# Reading the interface between a minibinder and an acetyltransferase

A phenylalanine sits on a helix of the target, a bacterial GNAT superfamily N-acetyltransferase, in a site that also takes in a strand and neighbouring loops. Which side chains should a 65-residue minibinder set against this surface?

Target sequence: MSSADVAQVVEFSVRAWEPVFASFAKVLGTEIYQRVYPDWRESQARDVARTCTEHLATTWVADVAGAPVGFAVVIFDEERSAAEIEMLAVDPDHQRQGIAGTLMEFTFARMRERGVRLAGVGTGGDPGHEPARLAYEKAGFTPLPLVHYYKAL

Starting binder sequence: LEEYVARIRKNDDKPDVEYELVEAAMYPGPNGGPSDVVLEYRLRKKSAPPDSENEDDYLDFVIRN

This is the structural model for those sequences.
């Protein structure tokens, strides 16, 4: 990824994550949701920009007519022969075109070239993450269910 | 390339994917490293004829670093 791509990737990522945060609001309820995510658009934009900037050499972009419309950030742990897809998103205007699956297969090829034997990815168990769960299972990932709990005090 | 194309076609052979891969090409990226690979893809809408001449039936995209 070039540093010139970051602003456009951040923009469509915020749009791509809207259903996720809508889902979180429904699951957590207003009080807990607002304590965890007081301004999710700002924090998400910052986290995407930081994660891309920290991993430019291992971030790949799907580009349509010179504009990024999808991205995948990979973190390699060569000591463990492992890698993590830290972030993956596709512009909502370019979904259902197979871009996410193509990005994943592209990253798997890059992982195999480096001797990676285990790929990981995390997603949520809430309704807003169902498309991601289906995409990862179709790509051959084995799910390990985890649960995070909150309590307002 | 051929193994990669086969994997993409298998992944795209699903009801929730509206496009299918027509062709792909792979070349070295501008930085010259082994991970610096560019892949160009041409997709066509599954609803379109296989030999469609309508540019609106196609999507071209690139995966790059």
């Amino acid at each position: 990824m070039s540093s010139a791509d970051v602003a456009q990737v951040v923009e469509f990522s915020v749009r791509a994550w809207e259903p996720v945060f809508a889902s979180f609001a429904k699951v957590l309820g207003t009080e807990i949701y607002q304590r965890v995510y007081p301004d999710w658009r700002e924090s998400q934009a910052r986290d995407v920009a930081r994660t891309c900037t920290e991993h430019l050499a291992t971030t790949w972009v799907a580009d349509v007519a010179g504009a990024p419309v999808g991205f995948a950030v990979v973190i390699f742990d060569e000591e463990r022969s492992a890698a993590e897809i830290e972030m993956l998103a596709v512009d909502p205007d370019h979904q259902r075109q197979g871009i996410a699956g193509t990005l994943m297969e592209f990253t798997f090829a890059r992982m195999r070239e480096r001797g990676v034997r285990l790929a990981g990815v995390g997603t949520g168990g809430d309704p807003g993450h169902e498309p991601a769960r289906l995409a990862y299972e179709k790509a051959g990932f084995t799910p390990l269910p985890l649960v995070h709990y909150y309590k307002a005090l | 390339l051929e193994e990669y194309v086969a994997r993409i076609r298998k992944n795209d052979d699903k009801p929730d994917v509206e496009y299918e891969l027509v062709e792909a090409a792979m070349y070295p990226g501008p930085n010259g490293g082994p991970s610096d690979v560019v892949l160009e893809y041409r997709l066509r809408k599954k609803s379109a004829p296989p030999d469609s001449e309508n540019e609106d039936d196609y999507l071209d995209f690139v995966i790059r670093n």

Every structure here is computed, so each effect on binding is a prediction rather than a measurement. Each trial edits the binder that ranks best so far, called the current lead, beginning with the starting design.

## The helix and strands around target Phe106

What follows from glutamine in place of Arg7, on the binder's helix, with leucine in place of Val37, on its second strand? The variant ranks worse. In the current lead, Arg7 lies against target Glu105, though near the like charge of target Arg112, and Val37 touches target Phe106. The variant cannot be placed reliably, so its contacts offer no explanation.

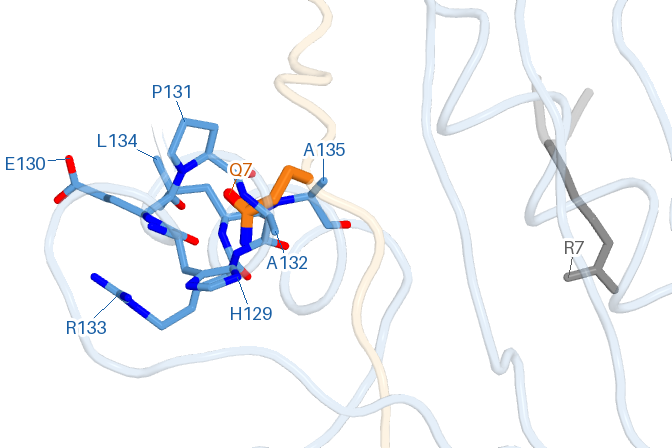
Glutamine (orange) in place of Arg7 (gray), with the variant overlaid on the earlier pose and target residues His129 to Ala135 in blue. Each close-up shows one of several predicted models, with close polar atoms joined by dashes; the description keeps to bonds found in a majority of the models.

How about leucine in place of Asp60, on the third strand, and methionine in place of the terminal Asn65? Predicted affinity decreases sharply. Asp60 only grazes the target, whereas Asn65 hydrogen-bonds to the backbone of target Leu56, Ala57 and Thr59. Losing that amide may be the cost, although the new pose is uncertain.

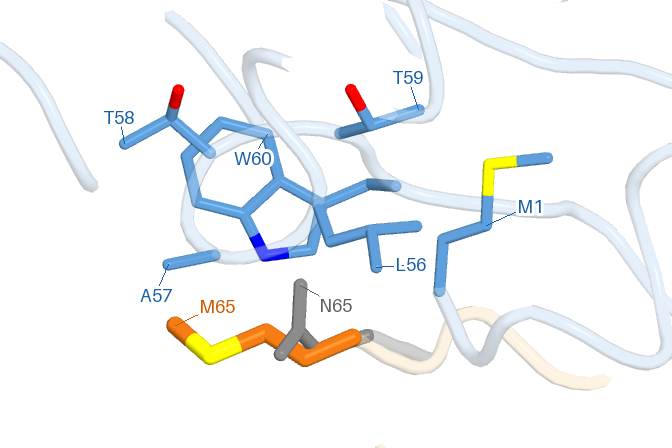
Methionine in place of Asn65, with target Met1 and Leu56 to Trp60.

How does the binder fare with isoleucine in place of loop residue Pro34 and proline in place of Val37? It scores below the current lead. Pro34 has no steady target partner, while Val37 meets target Phe106. Proline lacks a backbone NH and could disturb the second strand, but no dependable pose confirms this.

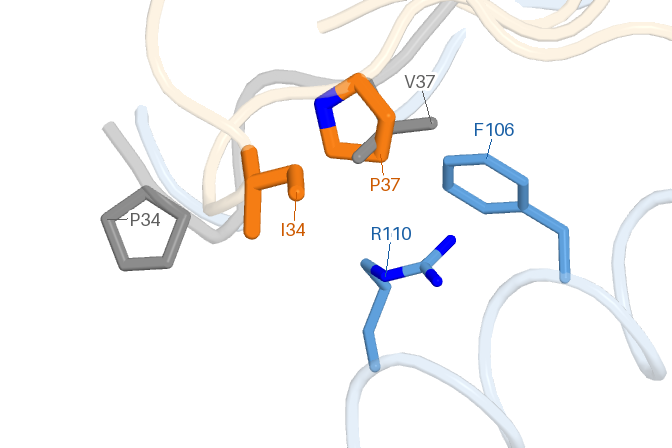
Isoleucine in place of Pro34 and proline in place of Val37, with target Phe106 and Arg110.

What of lysine in place of Tyr4, on the helix, with serine in place of Leu59, on the third strand? This is a poorer predicted binder. Tyr4 rests on target Glu105 and Phe106, and Leu59 on target Val64 and Gln97. Both edits plausibly sacrifice nonpolar packing, though the variant's placement is unresolved.

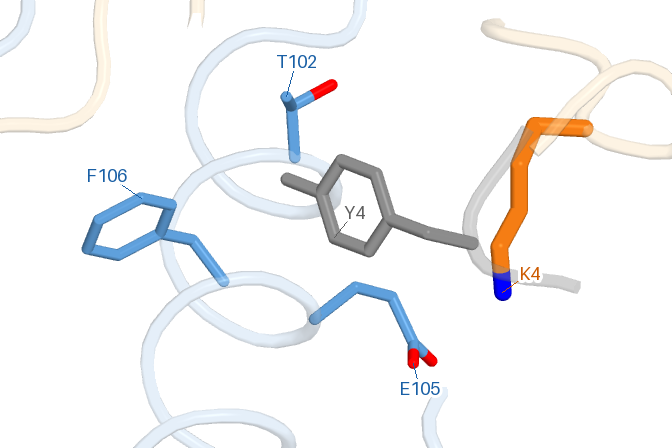
Lysine in place of Tyr4, overlaid on the earlier pose, with target Thr102, Glu105 and Phe106.

And arginine in place of Tyr4, with tyrosine in place of Ile63? The pair ranks far worse. From the third strand, Ile63 nestles against target Thr102, Leu103 and Phe106. An aromatic ring may be too bulky there, but the new geometry is unclear and the arginine could share the blame.

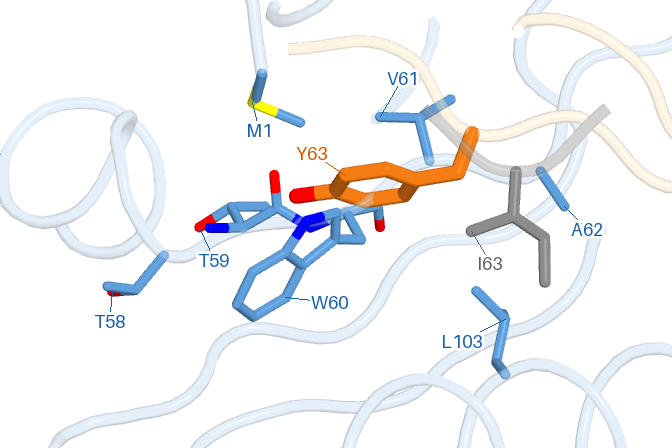
Tyrosine in place of Ile63, overlaid on the earlier pose, with target Trp60, Val61, Ala62 and Leu103.

What happens with asparagine in place of Ile8 and tryptophan in place of Ile63? The combination is predicted to be strongly deleterious. Ile8 ordinarily leans from the helix onto target Thr102 and Glu105. No trustworthy pose emerges, so lost packing at position 8 and crowding at 63 both remain conjectures.

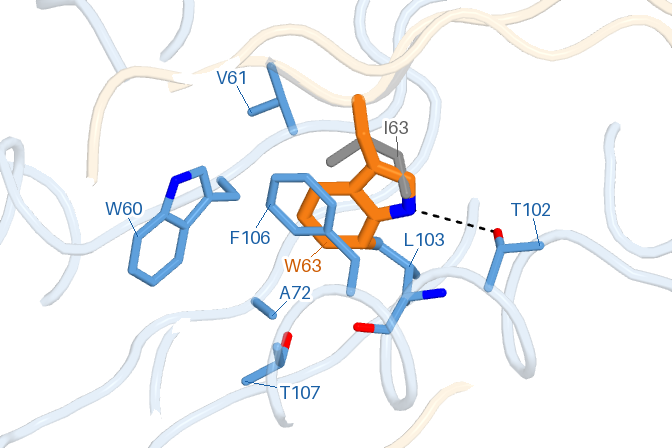
Tryptophan in place of Ile63, with target Trp60, Thr102, Leu103 and Phe106.

Where do methionine in place of Ile8 and leucine in place of Val62 leave us? Predicted affinity decreases, and the starting design remains the current lead. Val62 pairs its backbone with target Asp63. Both edits remove beta branching, which may matter for packing or strand shape, but the modelled complex is too uncertain to say.

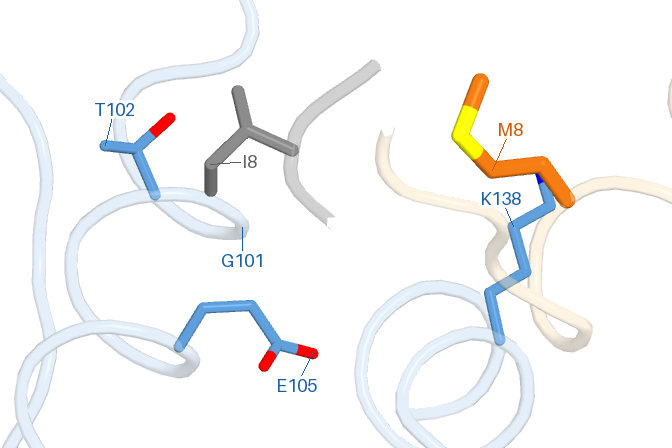
Methionine in place of Ile8, overlaid on the earlier pose, with target Gly101, Thr102, Glu105 and Lys138.

## The surface from target Arg96 to Ala109

What comes of leucine in place of Asp12, on the helix, and leucine in place of Tyr41, on the second strand? The variant ranks better and becomes the current lead. Leu12 settles on target Gly98, which aspartate only brushed, while Leu41 largely gives up tyrosine's contact with target Thr102. Elsewhere, binder Tyr4 and Val37 reach target Ala109 and Arg110, respectively, and binder Ile8 loses its packing. Covering the glycine, which has no side chain to shield its backbone, may help, but neither edit is tested alone.

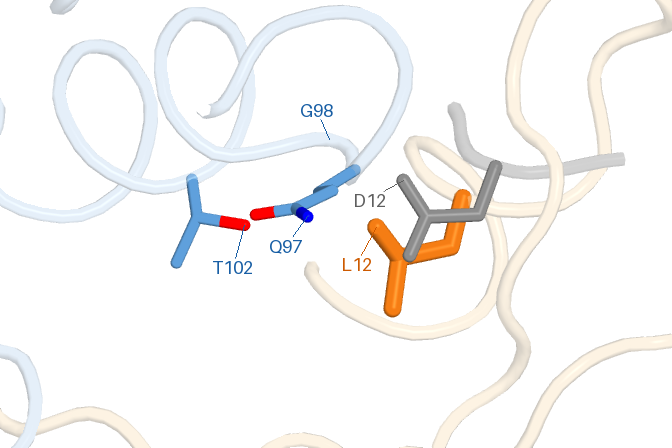
Leucine in place of Asp12, with target Gln97, Gly98 and Thr102.

Now, what about arginine in place of Leu41 with methionine in place of Leu59? This scores far below the current lead. Arg41 touches and hydrogen-bonds to target Thr102, while Met59 keeps target Gln97 but loses target Val64. Partly burying a charge, along with the lost packing, may outweigh the new bond.

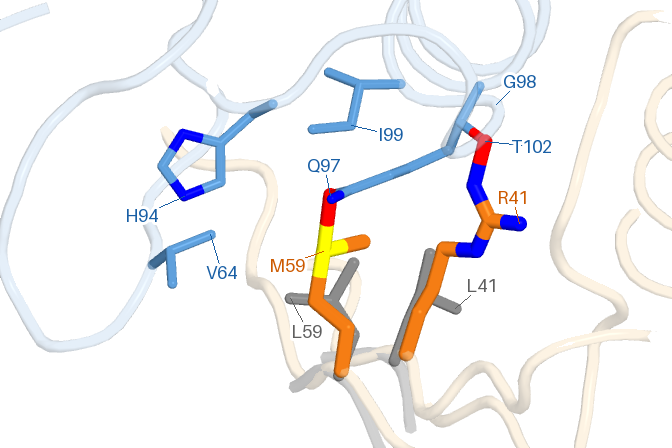
Arginine in place of Leu41 and methionine in place of Leu59, with target Val64, Gln97 and Thr102.

What do leucine in place of Tyr4 and aspartate in place of loop residue Glu18 bring? Predicted affinity increases greatly, and both edits are carried forward. Leu4 lies against target Glu105 and Phe106, without tyrosine's hydrogen bond to the target backbone. Asp18 retains glutamate's salt bridge, packing and backbone bond with target Arg96. Binder Ile8 regains target Thr102, and the backbone of binder Pro15 bonds to target Arg96. The smaller side chains may let helix and loop seat more snugly, though their shares cannot be separated.

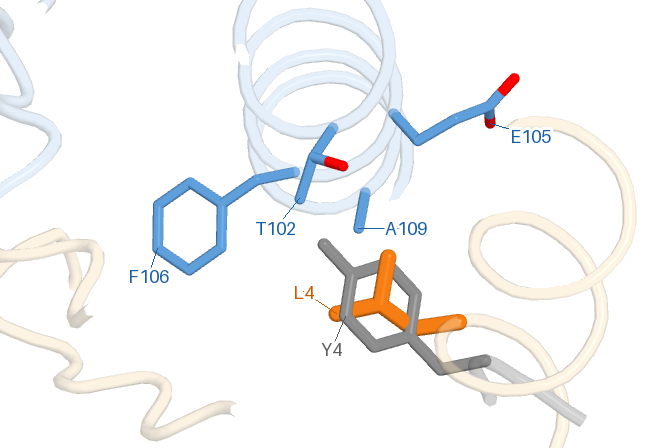
Leucine in place of Tyr4, with target Thr102, Glu105, Phe106 and Ala109.

How does histidine in place of Leu12 do, alongside glutamate in place of Met26 on the first strand? The pair is predicted to be neutral and is not kept. His12 still covers target Gly98 and adds a hydrogen bond to the backbone of target Gln97, suggesting that this position need not be strictly hydrophobic. Either residue at 26 scarcely reaches target Arg110.

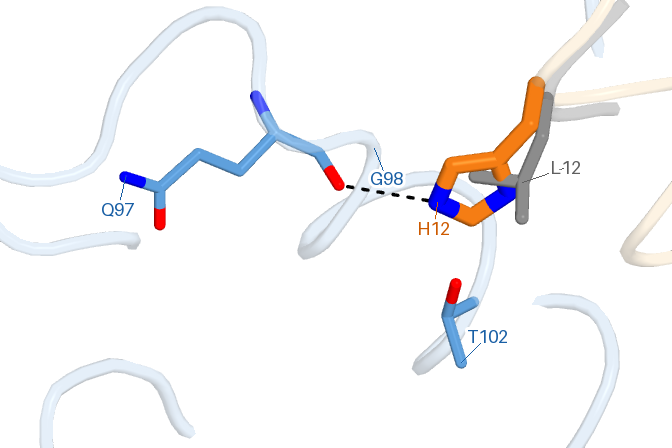
Histidine in place of Leu12, with target Gln97, Gly98 and Thr102.

## The binder's loops and their charged neighbours

What would you expect from isoleucine in place of Val17 and aspartate in place of Ser35, both in loops? The variant ranks about the same, so the current lead stands. Ile17 keeps target Gly98 and also touches target Arg96. Asp35 preserves the contacts with target Trp60 and turns a hydrogen bond with target Arg114 into a salt bridge, perhaps too exposed to water to add much.

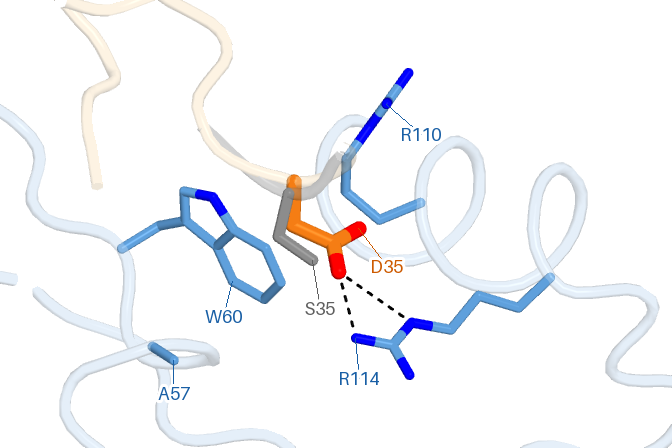
Aspartate in place of Ser35, with target Trp60, Arg110 and Arg114.

And from aspartate in place of loop residue Lys14, with leucine in place of Phe61 on the third strand? This is a better predicted binder and takes over as the current lead. Where lysine bonded to the backbone of target Lys138, Asp14 forms a salt bridge with its side chain, and binder Asp16 switches its own bridge to target Arg96. Leu61 keeps target Ile99 and trades target Thr102 for Ala62. Better charge matching, a closer strand fit, or both could be responsible.

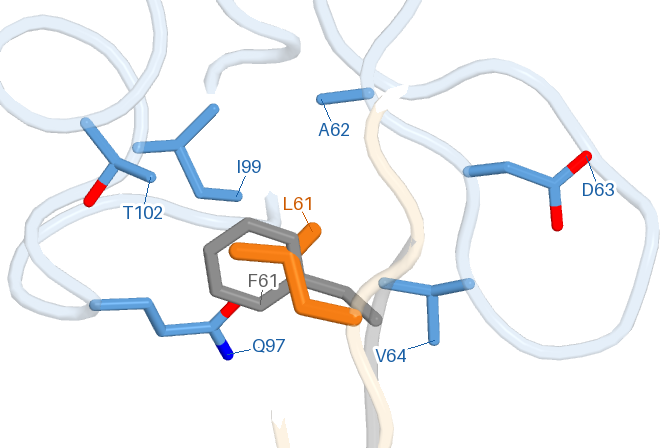
Leucine in place of Phe61, with target Ala62, Ile99 and Thr102.

## The strand edge and the binder's terminus

What is the effect of glutamate in place of Arg64 and aspartate in place of Asn65? Predicted affinity decreases. Glu64 keeps the backbone pairing with target Val61 but forfeits salt bridges to target Asp5 and Asp63, and probably repels the latter. Asp65 touches target Trp60 but loses asparagine's hydrogen bonds.

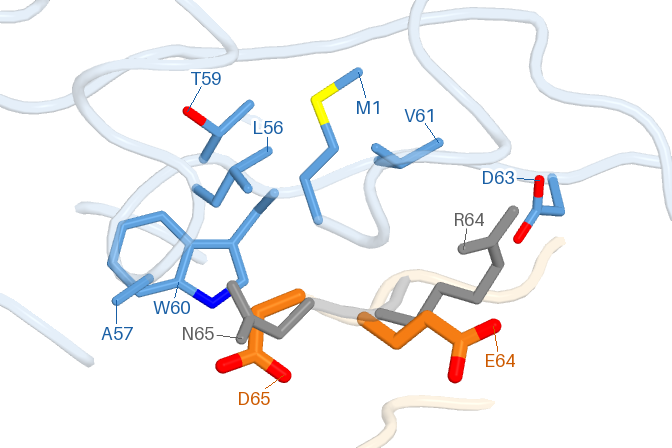
Glutamate in place of Arg64 and aspartate in place of Asn65, with target Trp60, Val61 and Asp63.

How do threonine in place of Leu12 and isoleucine in place of Asn65 compare? They are predicted to be deleterious together. Thr12 loses hold of target Gly98. Ile65 gains packing with target Ala57 and Trp60 and a backbone bond to target Met1, but its side chain cannot hydrogen-bond as asparagine's does. Either loss could account for the result.

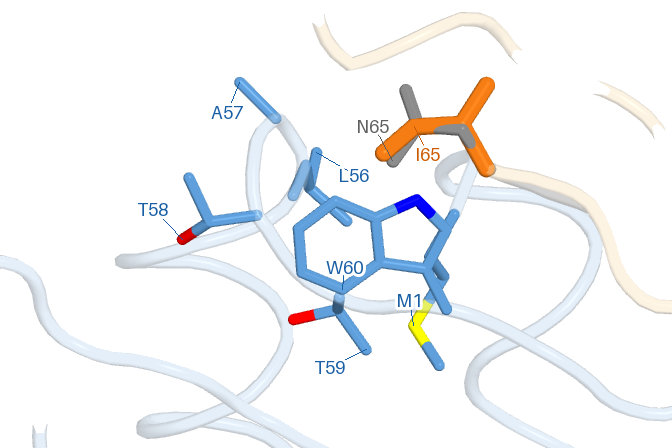
Isoleucine in place of Asn65, with target Met1, Ala57 and Trp60.

What about glutamine in place of Met26 and tryptophan in place of Arg64? Predicted affinity is essentially unchanged, and neither edit is kept. Position 26 stays at the fringe. Trp64 gives up the salt bridges but keeps the backbone pairing, spreads over target Met1, Asp5, Val61 and Asp63, and hydrogen-bonds to the last of these, which may compensate.

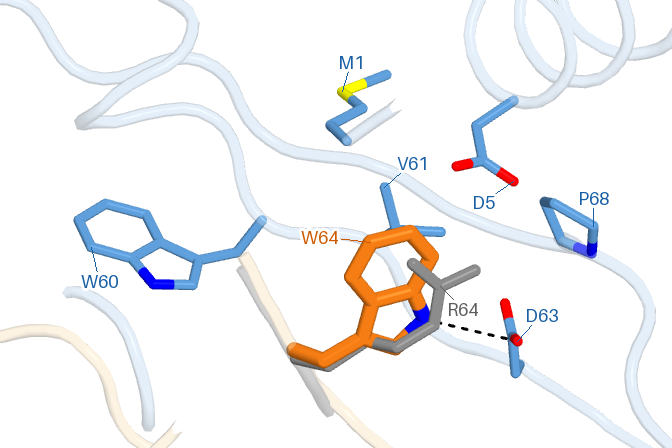
Tryptophan in place of Arg64, with target Met1, Asp5, Val61 and Asp63.

## The whole interface

The best design of the series ranks far better than the start and has a confidently modelled interface. It differs from the start by carrying Leu4, Leu12, Asp14, Asp18, Leu41 and Leu61.

Final binder sequence: LEELVARIRKNLDDPDVDYELVEAAMYPGPNGGPSDVVLELRLRKKSAPPDSENEDDYLDLVIRN

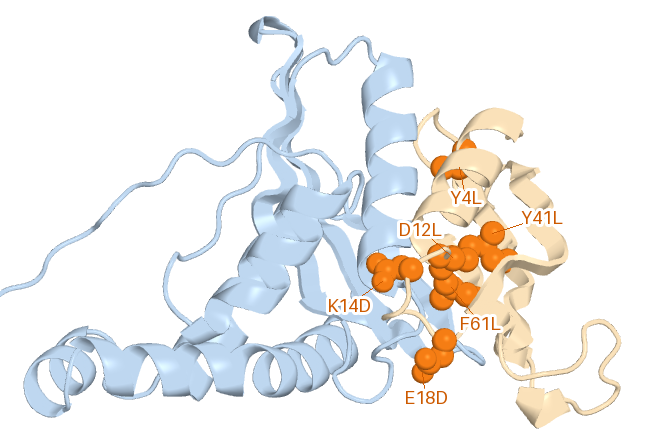
The final complex, with the target pale blue, the binder pale orange and side chains that differ from the start as orange spheres.

So what does this target want? Since the edits come in pairs, each preference is an inference. The predictions favor moderately sized aliphatic side chains along the target helix bearing Phe106, supplied by binder Leu4, Ile8, Val37, Leu39, Leu61 and Ile63. They also favor leucine at binder positions 41 and 59, and a residue at 12, leucine or histidine, that covers target Gly98.

Around that core, they favor acidic residues at binder positions 14, 16 and 18, facing target Lys138 and Arg96. Binder positions 62 and 64 pair their backbones with the target strand, with arginine or tryptophan suiting 64, while Asn65 hydrogen-bonds to the adjoining target backbone.

The poorer predicted binders suggest avoiding large aromatics at 63, positive charge at 4 or 41, proline at 37, an acid at 64 and loss of the amide at 65.